# Reshaping a minibinder for a Flavobacterium NTF2 family protein

The target is a nuclear transport factor 2 family protein from Flavobacterium.

Target sequence: MRKLFLVGLIFTCQMITAQQAEVQKVIEDFFVAFHAKDTIKMKDFCDDKMILKIIEENKNQVFTESFSDLLRSIGTTPEDIKFQENILSYDIKIDGKLASVWAPYEFYVNGKLSHKGVDVFQLFYDEKQWKIISLIYNIR

Starting binder: MEELIEELLYALRERLEMEFSKKPLKIQVSDGLLFIFYGGLVFKYSQEMEEEAEFALRKFIPVVN

Here is the predicted structure of the unmutated complex.
Amino acid sequence: MRKLFLVGLIFTCQMITAQQAEVQKVIEDFFVAFHAKDTIKMKDFCDDKMILKIIEENKNQVFTESFSDLLRSIGTTPEDIKFQENILSYDIKIDGKLASVWAPYEFYVNGKLSHKGVDVFQLFYDEKQWKIISLIYNIR
Amino acid sequence: MEELIEELLYALRERLEMEFSKKPLKIQVSDGLLFIFYGGLVFKYSQEMEEEAEFALRKFIPVVN
């Protein structure tokens, strides 16, 4: 009885870790595509109607952008403008088909620190993969 | 930074009008900081990044067309 309980607990912990690793992998692969300006691959990780909102700390408003406009802007960013977003940590919560991620970041442009903030991702599991359905971030 | 940015924006003023009407490009200078907002991308340049800021503005606001 006690040995079966311990085995079940260990197996349950391994499944929770595997789910978190899968969610983190999607976000990591999204950023690989983002840094490469590969908008086709970026679409593979996202819902087509993904929510995108930006909070600038010195403004009393929330900016809303469409995902299609973000993709167009990434694809038309001048070639000599290189950007890199570094995620400092992942705090991942999963409940069924819902995942929420709190991810502090640093954003670099041509090797220089531009700004910092937190990326807040929401994801949906569609029975094949986790898809990003929301990104809300602030700028500090 | 502000003086450099103001001179550059003045020199490019006609192209700024064309770029704003066609692209989701917004440029702000506040407290010696340059913000370039581009369709959900944000590029922020501090006081000590004057050369980087000028480079970015010249790339986002091309001289041709």
């Amino acid at each position: 009885m006690r040995k079966l309980f311990l085995v079940g607990l260990i197996f349950t912990c391994q499944m929770i870790t595997a789910q978190q690793a899968e969610v983190q992998k999607v976000i990591e692969d999204f950023f690989v595509a983002f840094h490469a300006k590969d908008t086709i691959k970026m679409k593979d990780f996202c819902d087509d109607k993904m929510i995108l909102k930006i909070i600038e700390e010195n403004k009393n408003q929330v900016f809303t952008e469409s995902f299609s406009d973000l993709l167009r802007s990434i694809g038309t960013t001048p070639e000599d403008i290189k950007f890199q977003e570094n995620i400092l940590s992942y705090d991942i919560k999963i409940d069924g088909k819902l995942a929420s991620v709190w991810a502090p970041y640093e954003f670099y442009v041509n090797g220089k620190l531009s700004h910092k903030g937190v990326d807040v991702f929401q994801l949906f599991y569609d029975e094949k993969q986790w898809k990003i359905i929301s990104l809300i971030y602030n700028i500090r | 930074m502000e003086e450099l940015i103001e001179e550059l924006l003045y020199a490019l003023r006609e192209r700024l009008e064309m770029e704003f009407s066609k692209k989701p490009l917004k440029i702000q200078v506040s407290d010696g900081l340059l913000f370039i907002f581009y369709g959900g991308l944000v590029f922020k340049y501090s006081q000590e990044m004057e050369e980087e800021a000028e480079f970015a503005l010249r790339k986002f606001i091309p001289v041709v067309n």

Every structure and binding outcome here comes from computational prediction, not measurement.

## The central strands and their surroundings

Problem: Are the binder replacements L16E, L41I and V42T predicted to strengthen or weaken the complex?

Solution: They strengthen it greatly in the model. On the binder's fourth strand, I41 keeps leucine's packing against the target's S73 and I74, but trades F34 and L70 for F83. T42 rests on the target's H115 and I139, as valine did, while loop residue 16 makes no steady contact either way. Branched isoleucine may fit this hydrophobic patch better, though no replacement can take sole credit. This candidate becomes the running best.

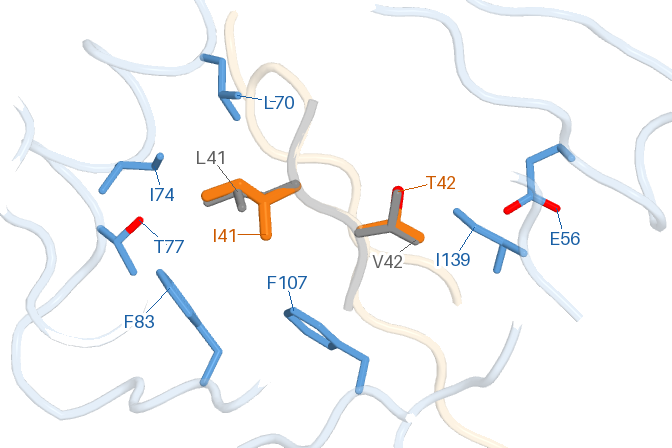
L41I and V42T near the target's I74, F83 and I139, with old side chains gray, new ones orange and target residues blue. Each close-up shows one of several predicted models, with close polar atoms joined by dashes; some don't hold up in repeat predictions, and the text doesn't count them.

Problem: Which better describes the F60D candidate: a stronger predicted binder than the running best, or a weaker one?

Solution: A far weaker one, with no reliable placement on the target. F60, on the binder's second helix, lies against the target's T77, P78 and I81. A small, charged aspartate probably cannot cover that largely nonpolar surface.

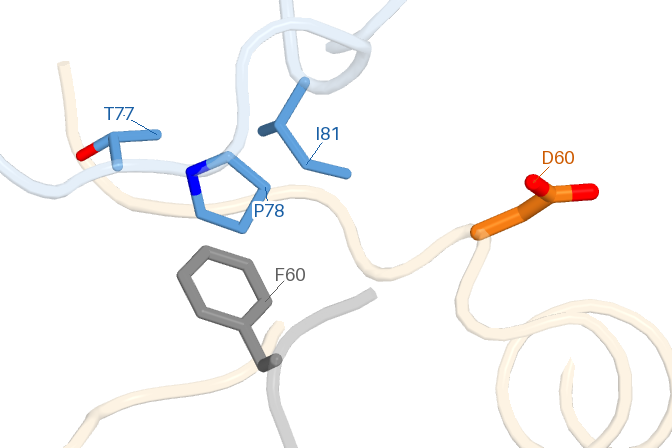
F60D, overlaid on the earlier pose, beside the target's T77, P78 and I81.

Problem: Is the candidate with F35R, Y38F and I41F predicted to bind more tightly than the running best?

Solution: No, predicted binding is much weaker, and the pose is uncertain. On the third strand, F35 normally touches the target's E56, and Y38 hydrogen-bonds to T76. Losing tyrosine's hydroxyl could hurt, as could a rigid ring at binder position 41.

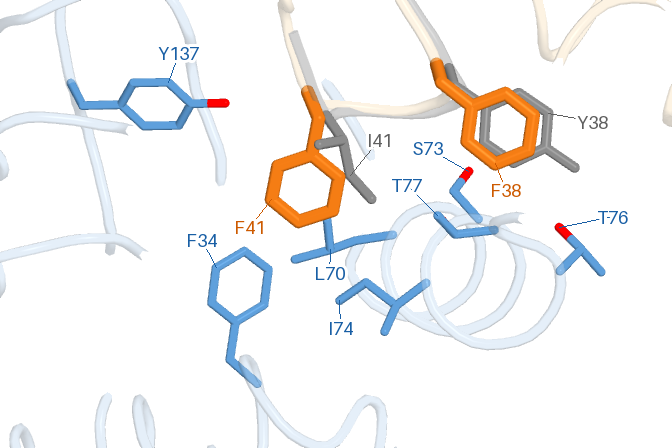
I41F and Y38F near the target's S73, I74 and T76.

Problem: True or false: Q28E, S30M and F37Y together weaken predicted binding.

Solution: True, and severely, leaving no trustworthy pose. Q28 and S30, on the binder's second strand, only graze the target's K59, while F37 leans on its E56. These modest contacts do not explain such a large drop.

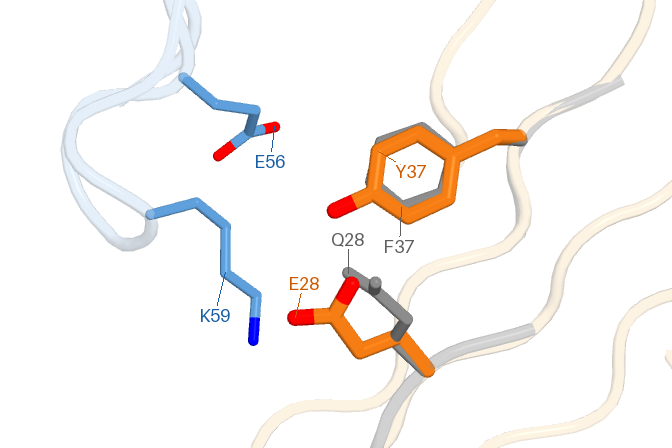
F37Y and Q28E, overlaid on the earlier pose, near the target's E56 and K59.

Problem: Is the candidate with G39Y, I41W and T42D a predicted improvement on the running best?

Solution: No, a big step backward. Y39 packs on the target's R72 and S73, and W41 reaches F34, L70 and F107. But the binder's backbone hydrogen bonds to S73 and Y137 disappear, and D42 sits near the target's negative E56. Crowding and charge repulsion plausibly outweigh the added packing.

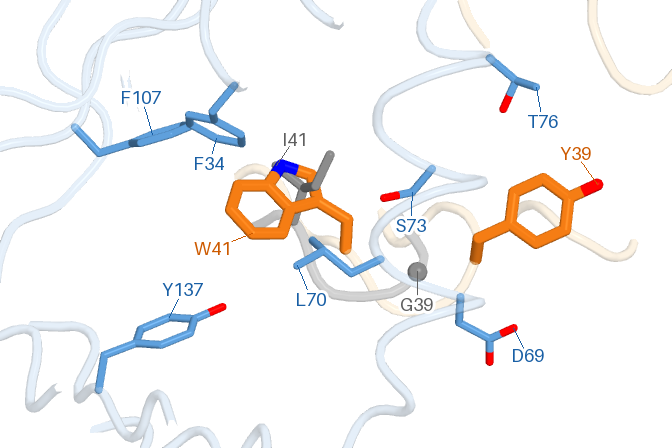
I41W and G39Y among the target's F34, L70, S73 and F107.

## The second helix and nearby strands

Problem: Do K44Q, M49F and F55M strengthen or weaken the modelled complex?

Solution: They weaken it sharply. Q44 keeps lysine's contacts with the target's S114 and H115 but loses its hydrogen bond to the R140 backbone. In the loop, F49 settles on the target's K112, which methionine only brushed. On the helix, flexible M55 gives up phenylalanine's packing on the target's D80 and I81, which may be part of the cost.

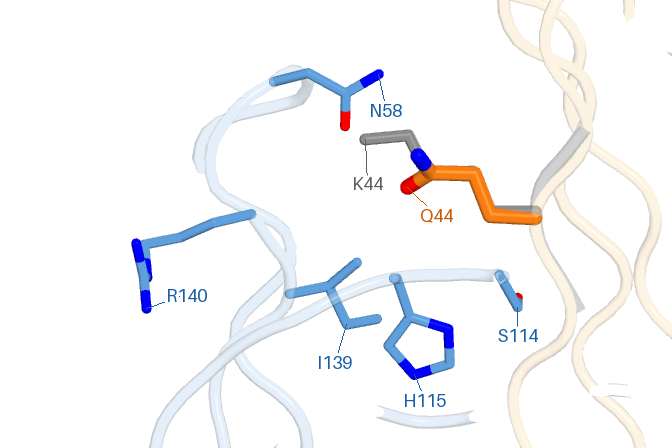
K44Q beside the target's S114, H115 and R140.

Problem: Is the K59Y candidate a stronger or a weaker predicted binder than the running best?

Solution: A weaker one. Like the binder's lysine, tyrosine packs on the target's P78, D80 and I81, but the salt bridge to D80 becomes a hydrogen bond. That acidic residue appears to prefer a positive partner.

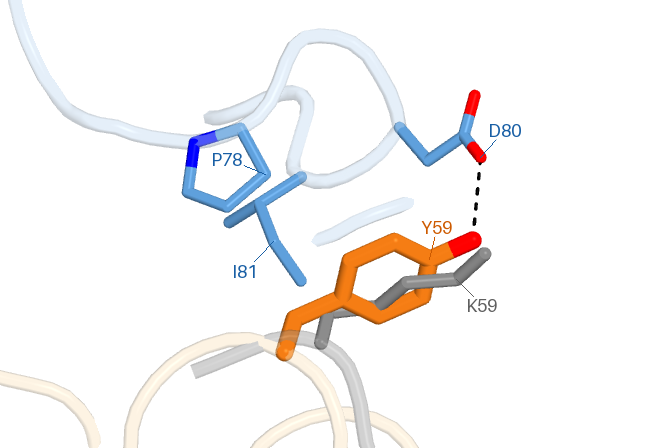
K59Y against the target's P78, D80 and I81.

Problem: Should the candidate with S30D, A56H and K59R bind more tightly, according to the model?

Solution: No, predicted binding is far weaker, without a dependable pose. Arginine preserves the charge facing the target's D80, so charge at binder position 59 is apparently not enough. Histidine may crowd the spot where A56 skims the target's I81, but arginine's shape or the new acid at binder position 30 could also matter.

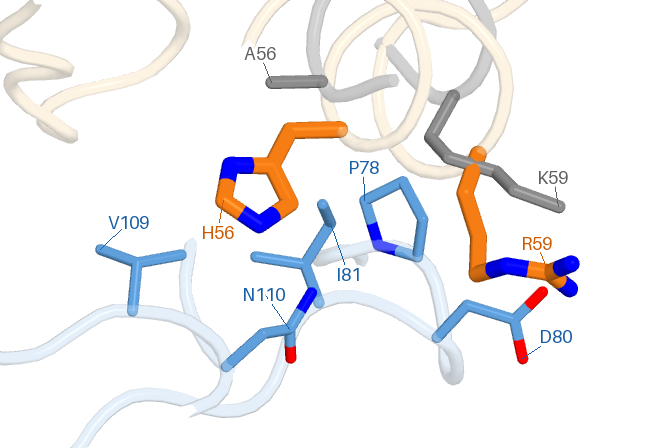
K59R and A56H, overlaid on the earlier pose, near the target's D80 and I81.

Problem: True or false: Q28N, Y38V and F60H make the design a weaker predicted binder.

Solution: True, by a wide margin, and no clear pose emerges. Valine cannot reproduce Y38's side-chain hydrogen bonding with the target's T76, and histidine offers P78 and I81 a more polar ring than F60 does. Either could contribute, while the binder's Q28 has little contact to lose.

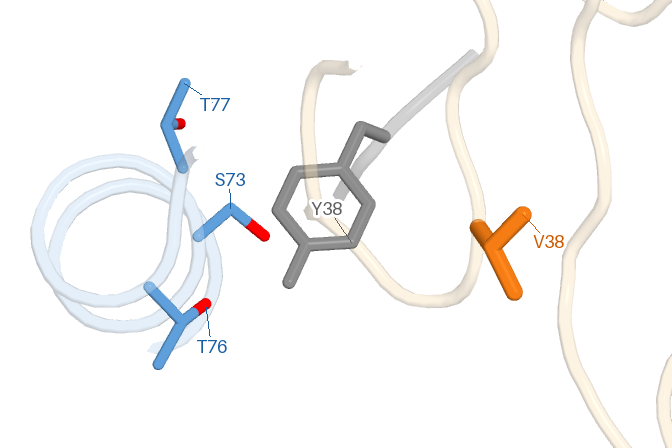
Y38V, overlaid on the earlier pose, beside the target's S73, T76 and T77.

## The sheet, its turn and the helix alongside

Problem: Does the model rate the candidate with F35L, T42V and I61L an improvement?

Solution: No, roughly equal, so the running best stays. L35 still packs on the target's E56, and V42 keeps I139 but loses H115. Helix position 61 has no steady contact, and the binder's K44 loses its bond to the target's R140. These similarly shaped or similarly greasy side chains seem tolerated together.

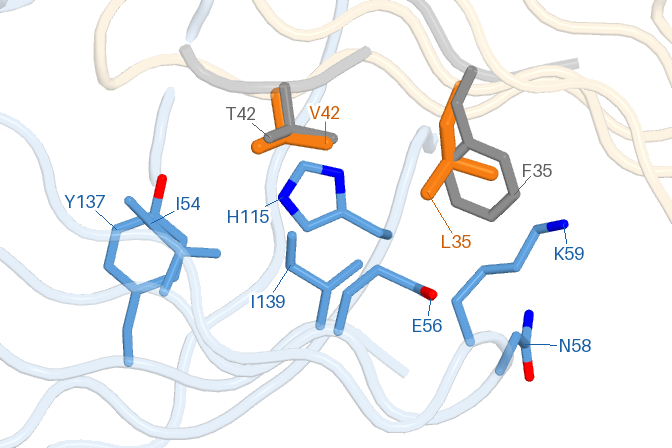
T42V and F35L near the target's E56, H115 and I139.

Problem: Are Y38M, G39N and Y45T expected to strengthen or weaken the complex?

Solution: They weaken it greatly in the prediction, and the binder's placement is unresolved. Methionine lacks the hydroxyl that Y38 offers the target's T76. Asparagine may strain the turn where G39 hydrogen-bonds to the target's S73. Y45 has only a glancing contact with the target's V109 to give up.

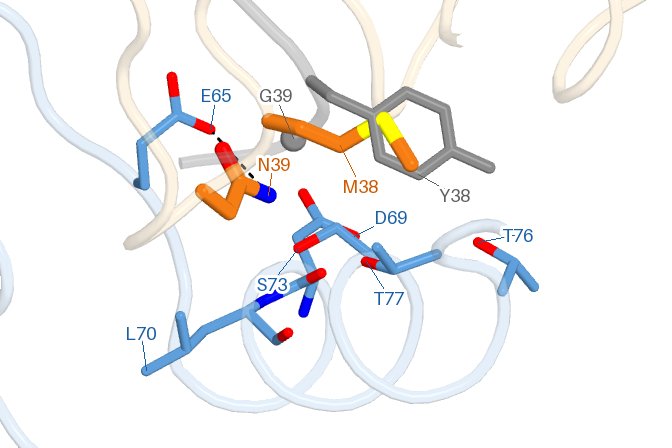
Y38M and G39N near the target's L70, S73 and T76.

Problem: Which describes the F60W candidate: stronger predicted binding than the running best, or weaker?

Solution: Weaker. Tryptophan covers the same target residues, T77, P78 and I81, but the binder's I41 loses F83, F35 loses E56, and Y38 loses its bond to T76's backbone. The larger ring may nudge the binder out of place. Given F60D as well, phenylalanine seems to have both the size and the chemistry this patch favors.

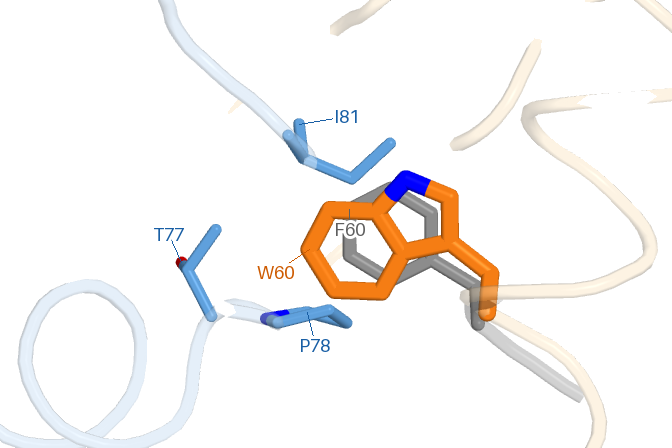
F60W against the target's T77, P78 and I81.

Problem: Is the L33A candidate predicted to bind the target more tightly than the running best?

Solution: Yes, it is, and it becomes the running best. L33, on the third strand, only brushes the target's N58, and alanine makes no steady contact. The binder also loses F35's packing on the target's E56 and the bonds from Y38 and K44 to the target's backbone, so the contacts do not explain the gain.

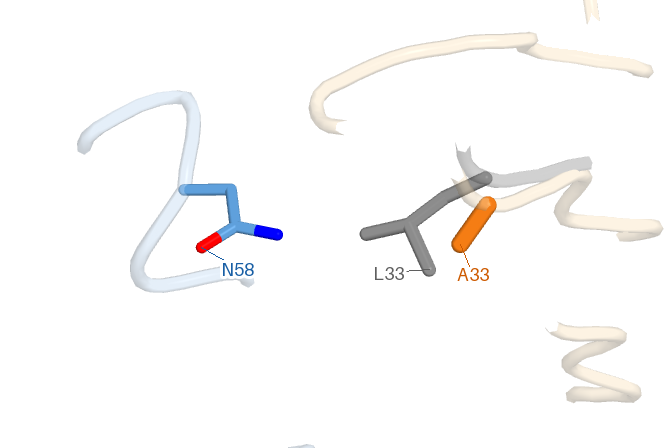
L33A beside the target's N58.

Problem: True or false: G39T, K44T and M49I lower predicted affinity.

Solution: True, steeply, with no convincing pose. Branched threonine may fit poorly in the turn at binder position 39, and at 44 it may be too short to lie along the target's H115 as lysine does. M49 sits only lightly against the target's K112 and L113.

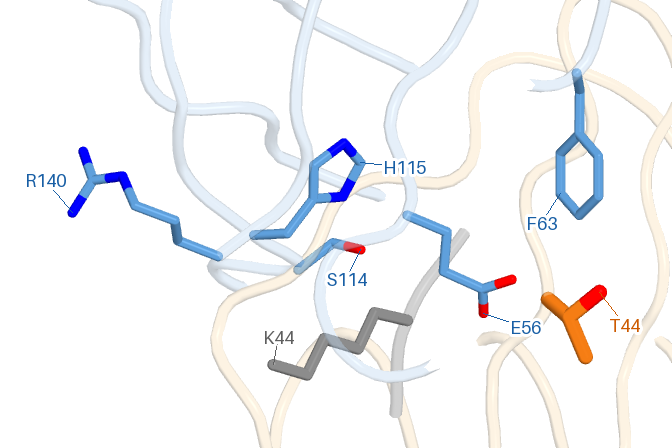
K44T, overlaid on the earlier pose, near the target's S114 and H115.

## The loops and the strands between them

Problem: Is the candidate with P24N, Y45F and I61L a predicted improvement?

Solution: Yes, and it is the new running best. Where the binder's P24 only grazed the target's S73, N24 forms a hydrogen bond, and the binder's E19 gains a salt bridge to the target's K59. Neither F45 nor L61 contacts the target steadily. The new polar links plausibly help, though no replacement is tested alone.

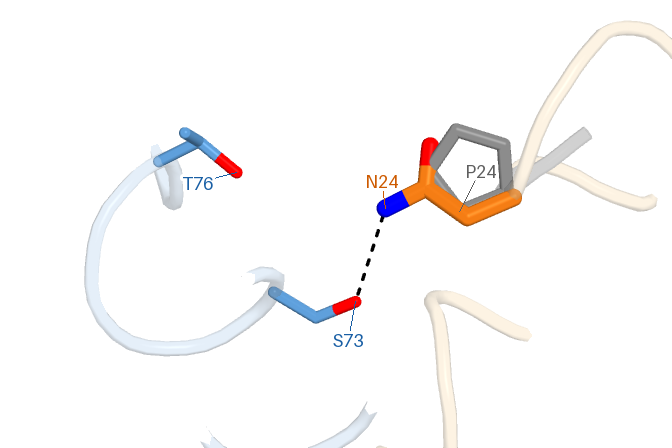
P24N near the target's S73 and T76.

Problem: Do F35H, I41D and E52D strengthen or weaken the predicted complex?

Solution: They weaken it badly, and the pose becomes unreliable. D41 would put a charge against the target's hydrophobic I74 and F83, a likely penalty. Shortening the binder's E52 could also strain its salt bridge to the target's K112, whereas F35 by now makes only faint contact.

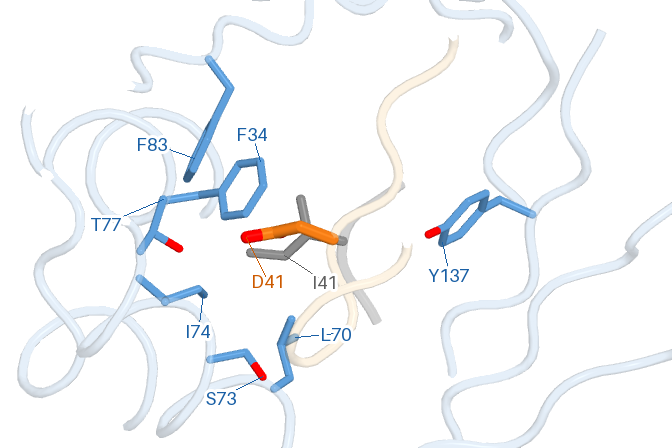
I41D, overlaid on the earlier pose, near the target's I74 and F83.

Problem: Is the candidate with S30R, G40H and F43W a stronger or a weaker predicted binder?

Solution: A much weaker one. R30 trades serine's hydrogen bond to the target's N58 for a salt bridge to E56, but approaches the target's positive K59, which loses its bridge to the binder's E19. H40 adds packing on the target's F34, L70 and Y137, while W43 loses phenylalanine's contacts with F83 and F107. Repulsion and a poorer hydrophobic fit may outweigh the gains.

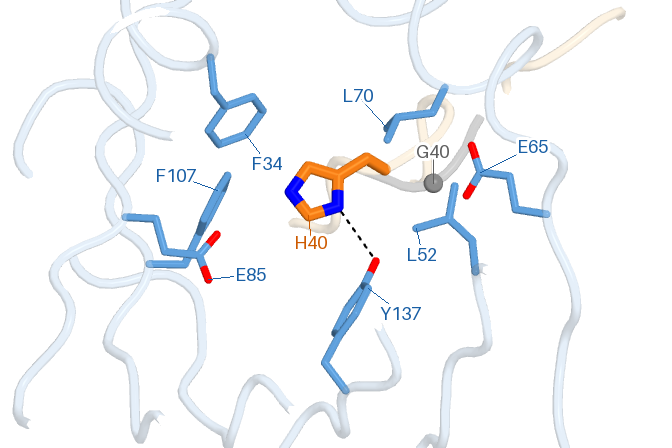
G40H among the target's F34, L70 and Y137.

## The whole interface

The best design overall carries L16E, P24N, L33A, L41I, V42T, Y45F and I61L. It is predicted to bind far better than the start, with a confidently modelled interface.

Final binder: MEELIEELLYALREREEMEFSKKNLKIQVSDGALFIFYGGITFKFSQEMEEEAEFALRKFLPVVN

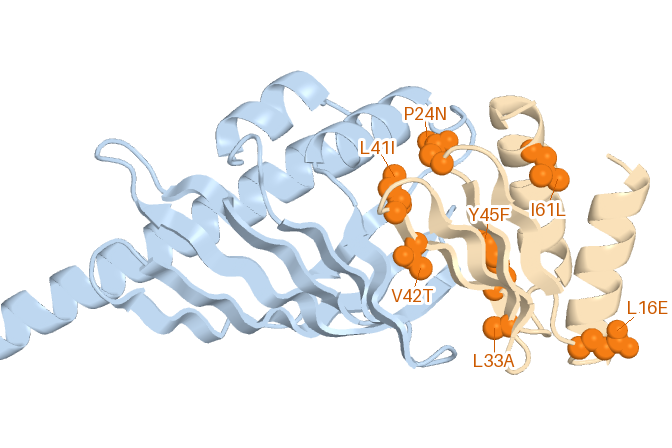
The final complex, with the target pale blue, the binder pale orange and side chains that differ from the start as orange spheres.

The predictions favor a hydrophobic center. The binder's I41 and F43 cover the target's I74, I81, F83, F107 and V109, while its F55 and F60 flank I81. Position 60 does best with phenylalanine, and position 42 accepts threonine or valine against the target's I139.

Around that center, they favor polar partners: the binder's Y38 for T76, N24 for S73, K44 along S114 and H115, K59 for D80, E52 for K112, and E17 and E19 for the target's K59. Glycines at binder positions 39 and 40 bring the backbone close to the target's L70 and Y137.

They argue against acids on the hydrophobic patches, oversized rings, side chains in the glycine turn and like charges near the target's E56 or K59, although most of these warnings rest on candidates with several replacements at once.